# Shaping a minibinder against the repressor DicA

The target, the transcriptional repressor DicA: MTTQFALDVYLARIKSGYTQSDVAHLLDISRVTISRFERGNSEPSLQDILALSLVYGRSFESFFADKLRRRRQRLLKRLQNLQPLTQPTTKHANREANLQRLARRLEADLAIHDWA

The starting design, a 63-residue minibinder: MLEELIELVQRQFAFEDRIDDDDALAPAQSLLVEASEAGDREEFDRVVREIEVEYPKLARIAS

Predicted complex (target, then binder):
């Protein structure tokens, strides 16, 4: 199934004018593998994603935008259910402050990017 | 717009599997890029309509 990430990879290639064979050569993988990435039939490795970002001159985050949005939503939900410490210690003195910073970051990022 | 674009691209993949002529594919690919870059719904619909006229096999799926 074509995902937004797979769609972005496909569109980046046709915008650049590269063939699937060109990109396969640059990444040292098969053309069939490129086709599978673009159709959403195979998940690229981290190394392949980094190489695609370099080949197409696009920021690493542009390929992860949808995955990051979904992960931010999941993290915020998980954070709401995080259990409090049963007994605070000095080992964890920054925990509450850092949890609050995390919540603020996740909420701010979702507000900026939650327009779809 | 995103789901409609994904559907058009999926139909393009089926078409690409049958066509062994890169020159015949390039104009359709260019219109798909244009649709992906549309700044509002009116522009997107205009590009999709052009796709439907020029490439009826990629015609937008109803619903």
């Amino acid at each position: 199934m074509t995902t937004q990430f797979a769609l972005d990879v496909y569109l980046a290639r046709i915008k650049s004018g590269y063939t699937q064979s060109d990109v396969a050569h640059l990444l040292d993988i098969s053309r069939v593998t490129i086709s599978r990435f673009e159709r959403g039939n195979s998940e690229p490795s981290l190394q392949d994603i980094l190489a695609l970002s370099l080949v197409y001159g696009r920021s690493f985050e542009s390929f992860f935008a949808d995955k990051l949005r979904r992960r931010r939503q999941r993290l915020l939900k998980r954070l709401q259910n995080l259990q409090p410490l049963t007994q605070p210690t000095t080992k964890h003195a920054n925990r509450e402050a850092n949890l609050q910073r995390l919540a603020r970051r996740l909420e701010a990022d979702l507000a900026i990017h939650d327009w779809a | 717009m995103l789901e409609e674009l994904i559907e058009l691209v999926q139909r393009q993949f089926a078409f690409e599997d049958r066509i062994d002529d890169d020159d015949a594919l390039a104009p359709a690919q260019s219109l798909l890029v244009e649709a992906s870059e549309a700044g509002d719904r009116e522009e997107f619909d205009r590009v999709v309509r052009e796709i439907e006229v020029e490439y009826p096999k990629l015609a937008r799926i109803a619903s």

The site lay mostly near DicA's N-terminus. Met1, Thr2 and Thr3 formed a loop, followed by a helix carrying Gln4, Leu7, Asp8, Tyr10, Leu11, Ile14 and Lys15. Glu38 and Arg39, helical residues from further along the chain, completed the surface.

All structures and outcomes here came from a model's predictions, and none was measured in the lab. Each design was made by mutating the incumbent, the best design so far, and was compared with it.

## The binder's first two helices

The first design carried Gln10→Val/Gln29→Met, replacing a polar side chain in each of helices 1 and 2. Neither glutamine had known partners, because the starting binder could not be placed reliably on DicA. The pair scored below the incumbent. Placement stayed uncertain, leaving no contacts to explain the drop.

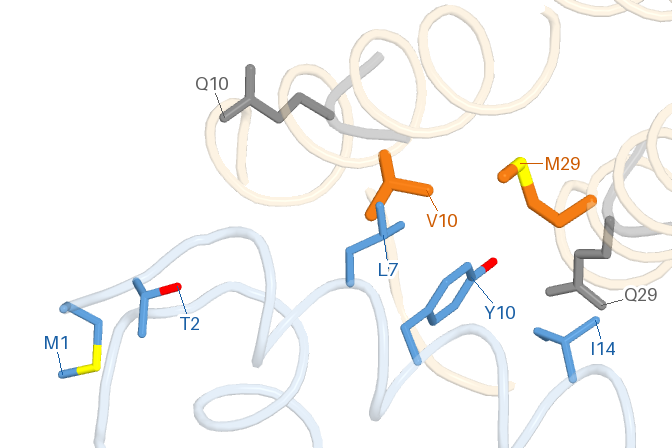
Gln10→Val/Gln29→Met near the target's Leu7, Tyr10 and Ile14, with old side chains in gray, new ones in orange and target residues in blue. Here and below, any dashes link polar atoms that lie close in one sampled model; the description keeps to bonds found in a majority of the models.

Gln29→Tyr put an aromatic ring at the same helix 2 position, where the glutamine's contacts were still unknown. This design also scored below the starting binder, and it too lacked a dependable binding mode.

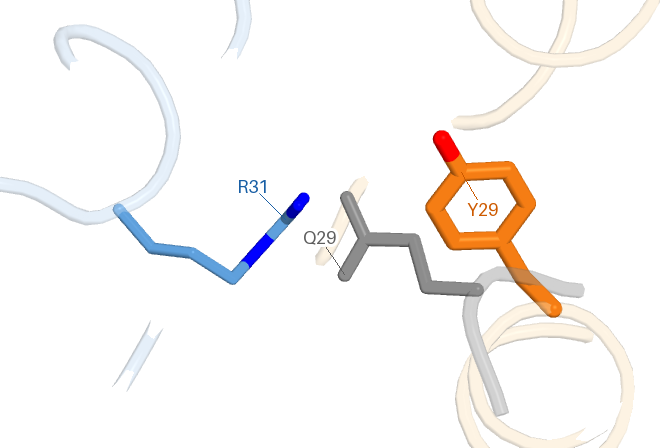
Gln29→Tyr near the target's Arg31, with the old binder laid onto the new pose.

Next came Leu2→Arg/Gln12→Met in helix 1, together with Val47→Ile in helix 3, all at positions without established partners. The design scored above the incumbent and replaced it, and the binder now had a defined place on DicA. Arg2 formed a hydrogen bond with the target's Gln4 and a salt bridge with its Asp8. Met12 lay against the target's Tyr10, while Ile47 made no lasting contact. Arginine's long, positively charged side chain suits an exposed aspartate and may have helped anchor the helix, although the credit belonged to the three mutations jointly.

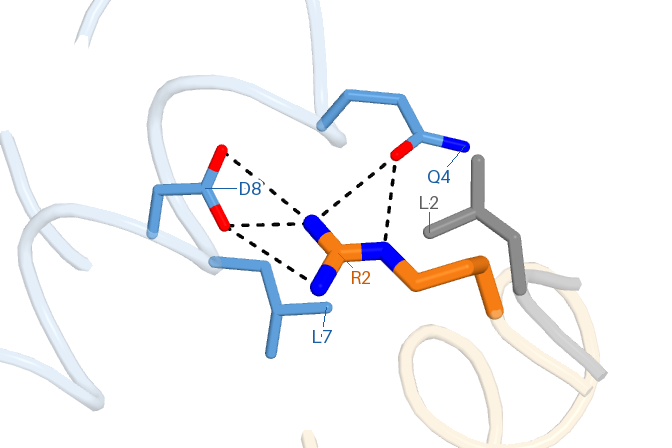
Leu2→Arg beside the target's Gln4, Leu7 and Asp8.

## Around the target's Tyr10 and Ile14

Met12→Trp enlarged the helix 1 side chain that had been resting on the target's Tyr10. It scored below the incumbent, and the binder's position became uncertain again. A flexible methionine can mold itself to an aromatic ring, whereas tryptophan's rigid bulk may have been hard to fit there.

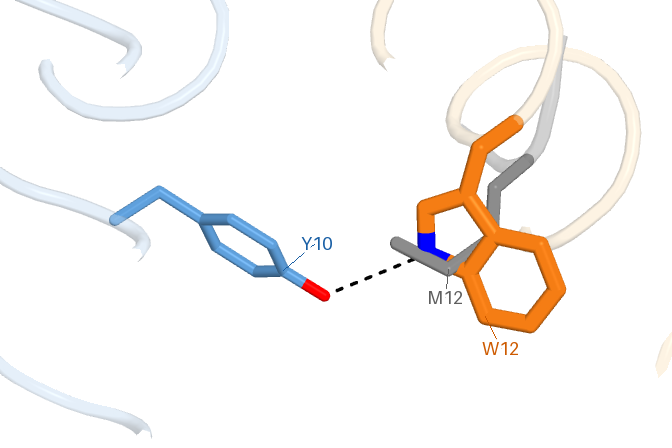
Met12→Trp next to the target's Tyr10.

In helix 2, Val33→Leu lengthened a residue that touched the target's Ile14 and Lys15. The result was about level with the incumbent, which stayed. Leu33 kept the Lys15 contact but lost Ile14, while the binder's Glu16 gained a hydrogen bond to the target's Tyr10. The loss and gain may have roughly canceled.

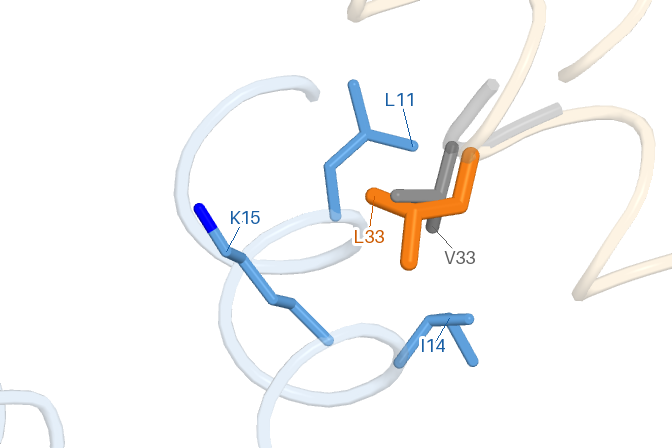
Val33→Leu among the target's Leu11, Ile14 and Lys15.

Arg2→Leu/Phe13→Tyr/Asp17→Glu altered helix 1 along its length. Arg2 had bonded to the target's Gln4 and Asp8, Phe13 had nestled against its Tyr10, Glu38 and Arg39, and Asp17 had formed a salt bridge with Arg39. The combination scored below the incumbent and could not be docked with confidence. Leucine can make neither of arginine's polar interactions, which offered one explanation, but the added hydroxyl at 13 or the longer acid at 17 could also have contributed.

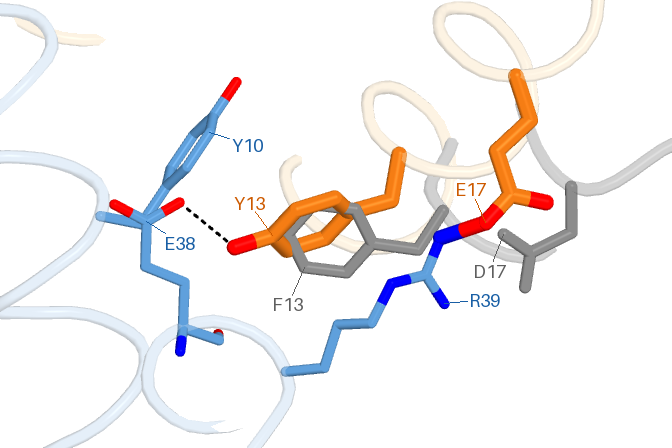
Phe13→Tyr/Asp17→Glu facing the target's Tyr10, Glu38 and Arg39.

Gln29→Arg/Leu32→Lys introduced positive charges into helix 2. Gln29 had hydrogen-bonded to the target's Tyr10 and leaned on its Ile14, and Leu32 had just grazed Tyr10 and Leu11. This design fell far below the incumbent, with no reliable placement. Charged groups are costly to strip of water, and this largely hydrophobic patch probably offered little in return.

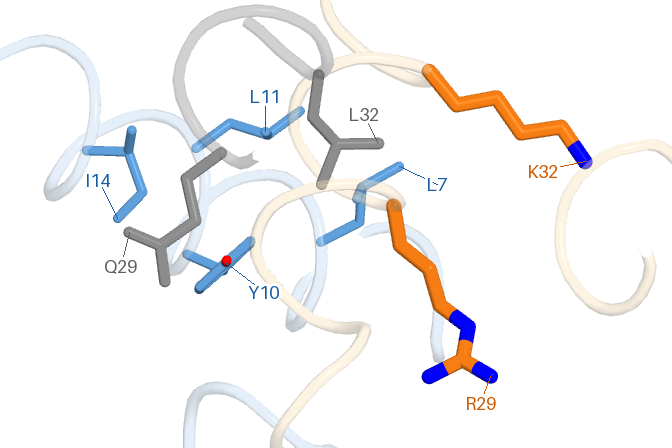
Gln29→Arg/Leu32→Lys near the target's Leu7, Tyr10, Leu11 and Ile14, with the variant laid onto the earlier design's pose.

## Helix 1, from the target's Leu7 to its Arg39

Leu5→Ala trimmed a side chain that sat against the target's Leu7. On its own, this mutation scored below the incumbent and left the binding mode unresolved. Alanine's methyl group was probably too short to preserve the hydrophobic contact between the leucines.

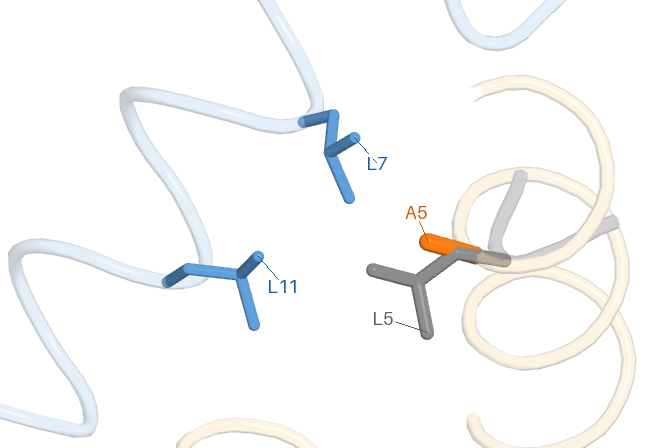
Leu5→Ala near the target's Leu7 and Leu11.

Ile6→Asn/Phe13→Trp changed another neighbor of the target's Leu7, along with the ring that met its Tyr10, Glu38 and Arg39. The score came in below the incumbent's, and the model could not settle on a complex. Asparagine is a poor partner for leucine, and tryptophan may have crowded the space that phenylalanine filled. The two effects could not be separated.

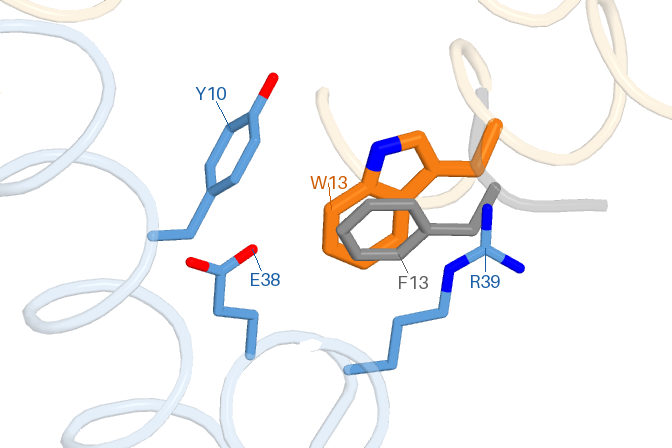
Phe13→Trp beside the target's Tyr10, Glu38 and Arg39.

Gln10→Glu/Asp22→Pro added an acid to helix 1 and removed one from helix 2. Neither original residue touched DicA consistently. The design scored above the incumbent and was carried forward. Neither new residue made a steady contact either, so the interface did not explain the gain. Proline can stabilize the start of a helix, but such an effect here was only a possibility.

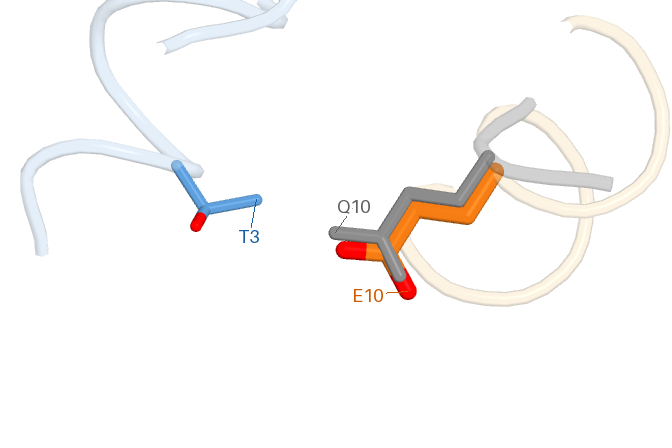
Gln10→Glu near the target's Thr3.

Met12→Tyr/Phe13→Asn/Ser36→Leu followed. In the new incumbent, Met12 and Phe13 both lay against the target's Tyr10, Phe13 also reached its Arg39, and Ser36 in helix 2 brushed its Leu11. The triple mutant landed far below the incumbent and had no trustworthy pose. Trading phenylalanine for a small amide plausibly removed useful surface, and tyrosine at 12 may have been awkward to accommodate, as tryptophan seemed to be.

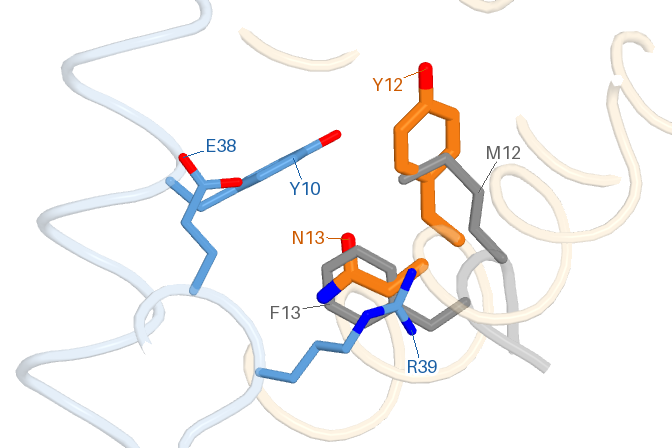
Met12→Tyr/Phe13→Asn by the target's Tyr10, Glu38 and Arg39.

Glu10→Met/Leu32→Arg replaced an acid with no steady partner and a leucine that lightly touched the target's Tyr10 and Leu11. It scored far below the incumbent, and the binder's placement was lost. As with the earlier lysine, a positive charge at 32 may have suited this nonpolar edge poorly, though neither substitution was tested alone.

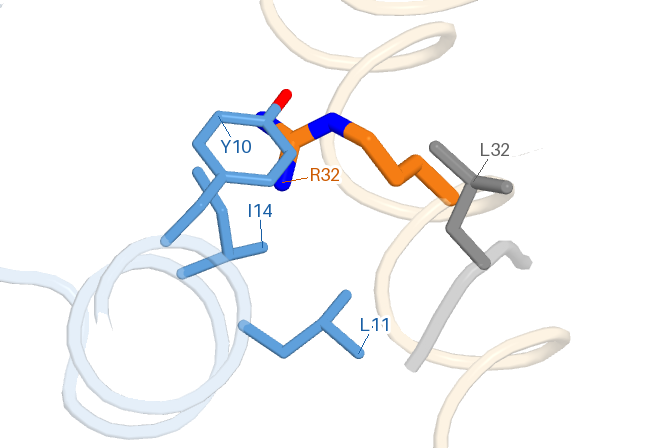
Leu32→Arg near the target's Tyr10, Leu11 and Ile14, with the variant laid onto the earlier design's pose.

Leu5→Gln/Phe13→Leu changed the binder's contact with the target's Leu7 and its contact with Tyr10 and Arg39. This pair also finished far below the incumbent, without a clear binding mode. Glutamine made position 5 polar, while leucine kept position 13 hydrophobic but lacked a flat aromatic face. Either could have loosened the fit of helix 1.

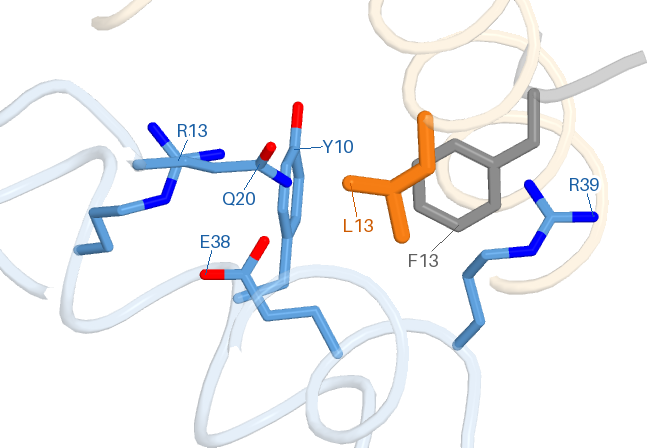
Phe13→Leu among the target's Tyr10, Arg13, Gln20, Glu38 and Arg39.

## Helix 3 and the binding face

Pro56→Glu changed a helix 3 residue that had no regular contact with DicA. The single mutation scored far above the incumbent and took its place. Glu56 did not engage the target either, but contacts shifted elsewhere. The binder's Glu16 gave up a salt bridge with the target's Arg39 to lie against Tyr10 and hydrogen-bond to it. Meanwhile, the binder's Met12 lost its contact with that tyrosine, and Gln29 lost its hydrogen bond to it. Proline lacks the backbone NH that a helix uses for hydrogen bonding, so replacing it may have steadied the fold and indirectly improved the fit.

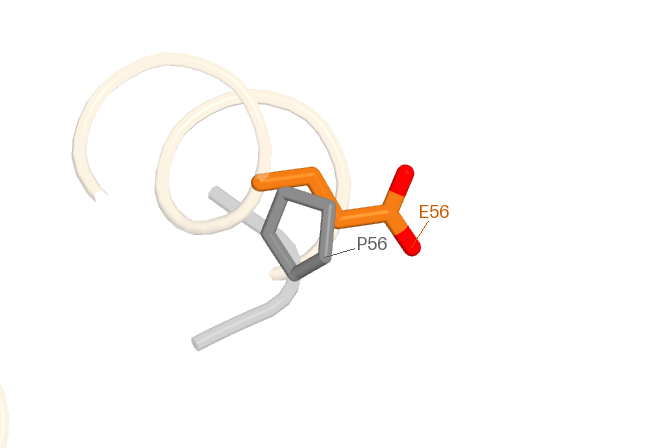
Pro56→Glu, with no target residue close enough to be drawn.

Ile6→Leu/Phe13→Ser/Leu32→Ile returned to the binding face. Ile6 had touched the target's Thr2, Gln4 and Leu7, Phe13 its Tyr10 and Arg39, and Leu32, faintly, its Leu11. The design scored far below the incumbent, and the pose shifted. Leu6 now met the target's Thr3 and Leu7, Ser13 kept only Arg39, and Ile32 moved onto Tyr10.

The binder's Ser36 gained contact with the target's Leu11, and its Glu16 found a salt bridge with the target's Arg13 but came close to the like-charged Glu38. The binder also lost the salt bridge from Arg2 to Asp8, the contact from Val9 to Leu7, and a hydrogen bond that Glu10 had by then formed with the backbone of Thr2. Removing the ring at 13 may have let helix 1 slide, though the other mutations could have shared the blame.

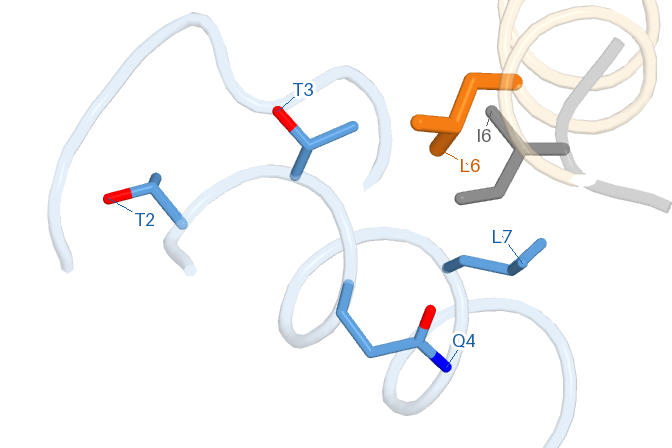
Ile6→Leu beside the target's Thr2, Thr3, Gln4 and Leu7.

Gln29→Tyr/Val33→Trp/Glu37→Asp reworked helix 2. Gln29 and Val33 had both rested on the target's Ile14, Val33 had also touched its Lys15, and Glu37 had formed a salt bridge with that lysine. The result was below the incumbent. Tyr29 retained Ile14, Trp33 lay against Leu11 and Lys15 instead, and Asp37 had no steady partner. The binder's Ser36 picked up the target's Leu11, while its Ile6 lost Gln4. Aspartate is a carbon shorter than glutamate and probably could not reach the lysine, and the added aromatic bulk did not appear to compensate.

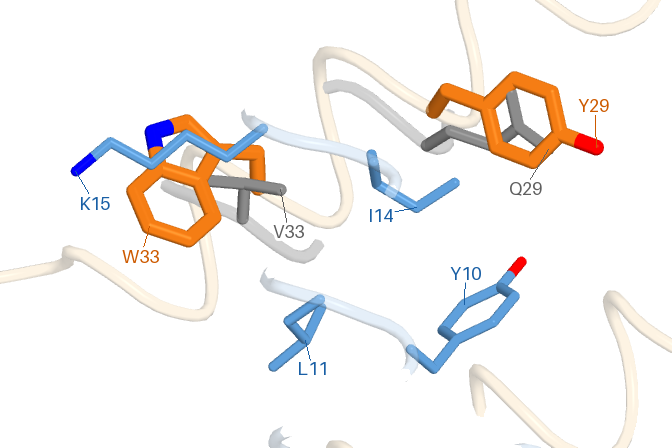
Gln29→Tyr/Val33→Trp facing the target's Tyr10, Leu11, Ile14 and Lys15.

Leu5→Val/Val9→Met/Val33→Gln changed hydrophobic residues on both helices. Leu5 had contacted the target's Leu7, Val9 its Leu7 and Tyr10, and Val33 its Ile14 and Lys15. The design scored far below the incumbent. Val5 still touched Leu7, Met9 kept its partners and added Thr2, and Gln33 exchanged Ile14 for Leu11. The binder's Glu16 regained its salt bridge to the target's Arg39, while Ile6 lost Gln4. With so much retained, the contacts did not fully explain the large drop, but a smaller residue at 5 and a polar one at 33 may have made for poorer packing.

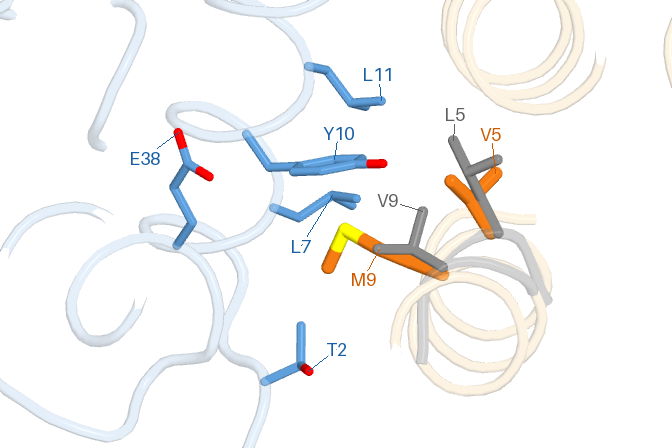
Leu5→Val/Val9→Met near the target's Thr2, Leu7, Tyr10, Leu11 and Glu38.

## What DicA wants from a binder

The best design overall carried Leu2→Arg/Gln10→Glu/Gln12→Met/Asp22→Pro/Val47→Ile/Pro56→Glu. It scored far above the starting binder, and its interface was predicted with confidence.

Its sequence: MREELIELVERMFAFEDRIDDPDALAPAQSLLVEASEAGDREEFDRIVREIEVEYEKLARIAS

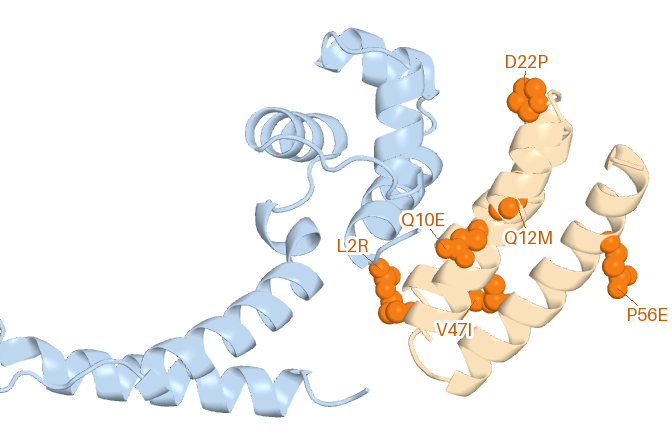
The final complex, with the target in pale blue, the binder in pale orange and side chains that differ from the start as orange spheres.

The predictions favored a hydrophobic stripe on helix 1, with Leu5, Ile6 and Val9 around the target's Leu7, and Phe13 against its Tyr10 and Arg39. Every design that replaced Phe13 scored lower, although each carried other mutations too. On helix 2, they favored neutral, modestly sized side chains, with Gln29 and Val33 against the target's Ile14. Leucine was tolerated at 33.

Around that core, the favored design matched polar groups to nearby partners. The binder's Arg2 met the target's Gln4 and Asp8, while Glu10 and Glu16 hydrogen-bonded to the target's Thr2 and Tyr10, respectively. Asp17 paired with the target's Arg39, and Glu37 with its Lys15. Away from the interface, glutamate was strongly preferred to proline at 56.

The clearest things to avoid, by these predictions, were alanine at binder position 5 and tryptophan at 12. Combined mutations also argued against polar residues in the hydrophobic stripe, positive charges at 29 and 32, and a shorter acid at 37.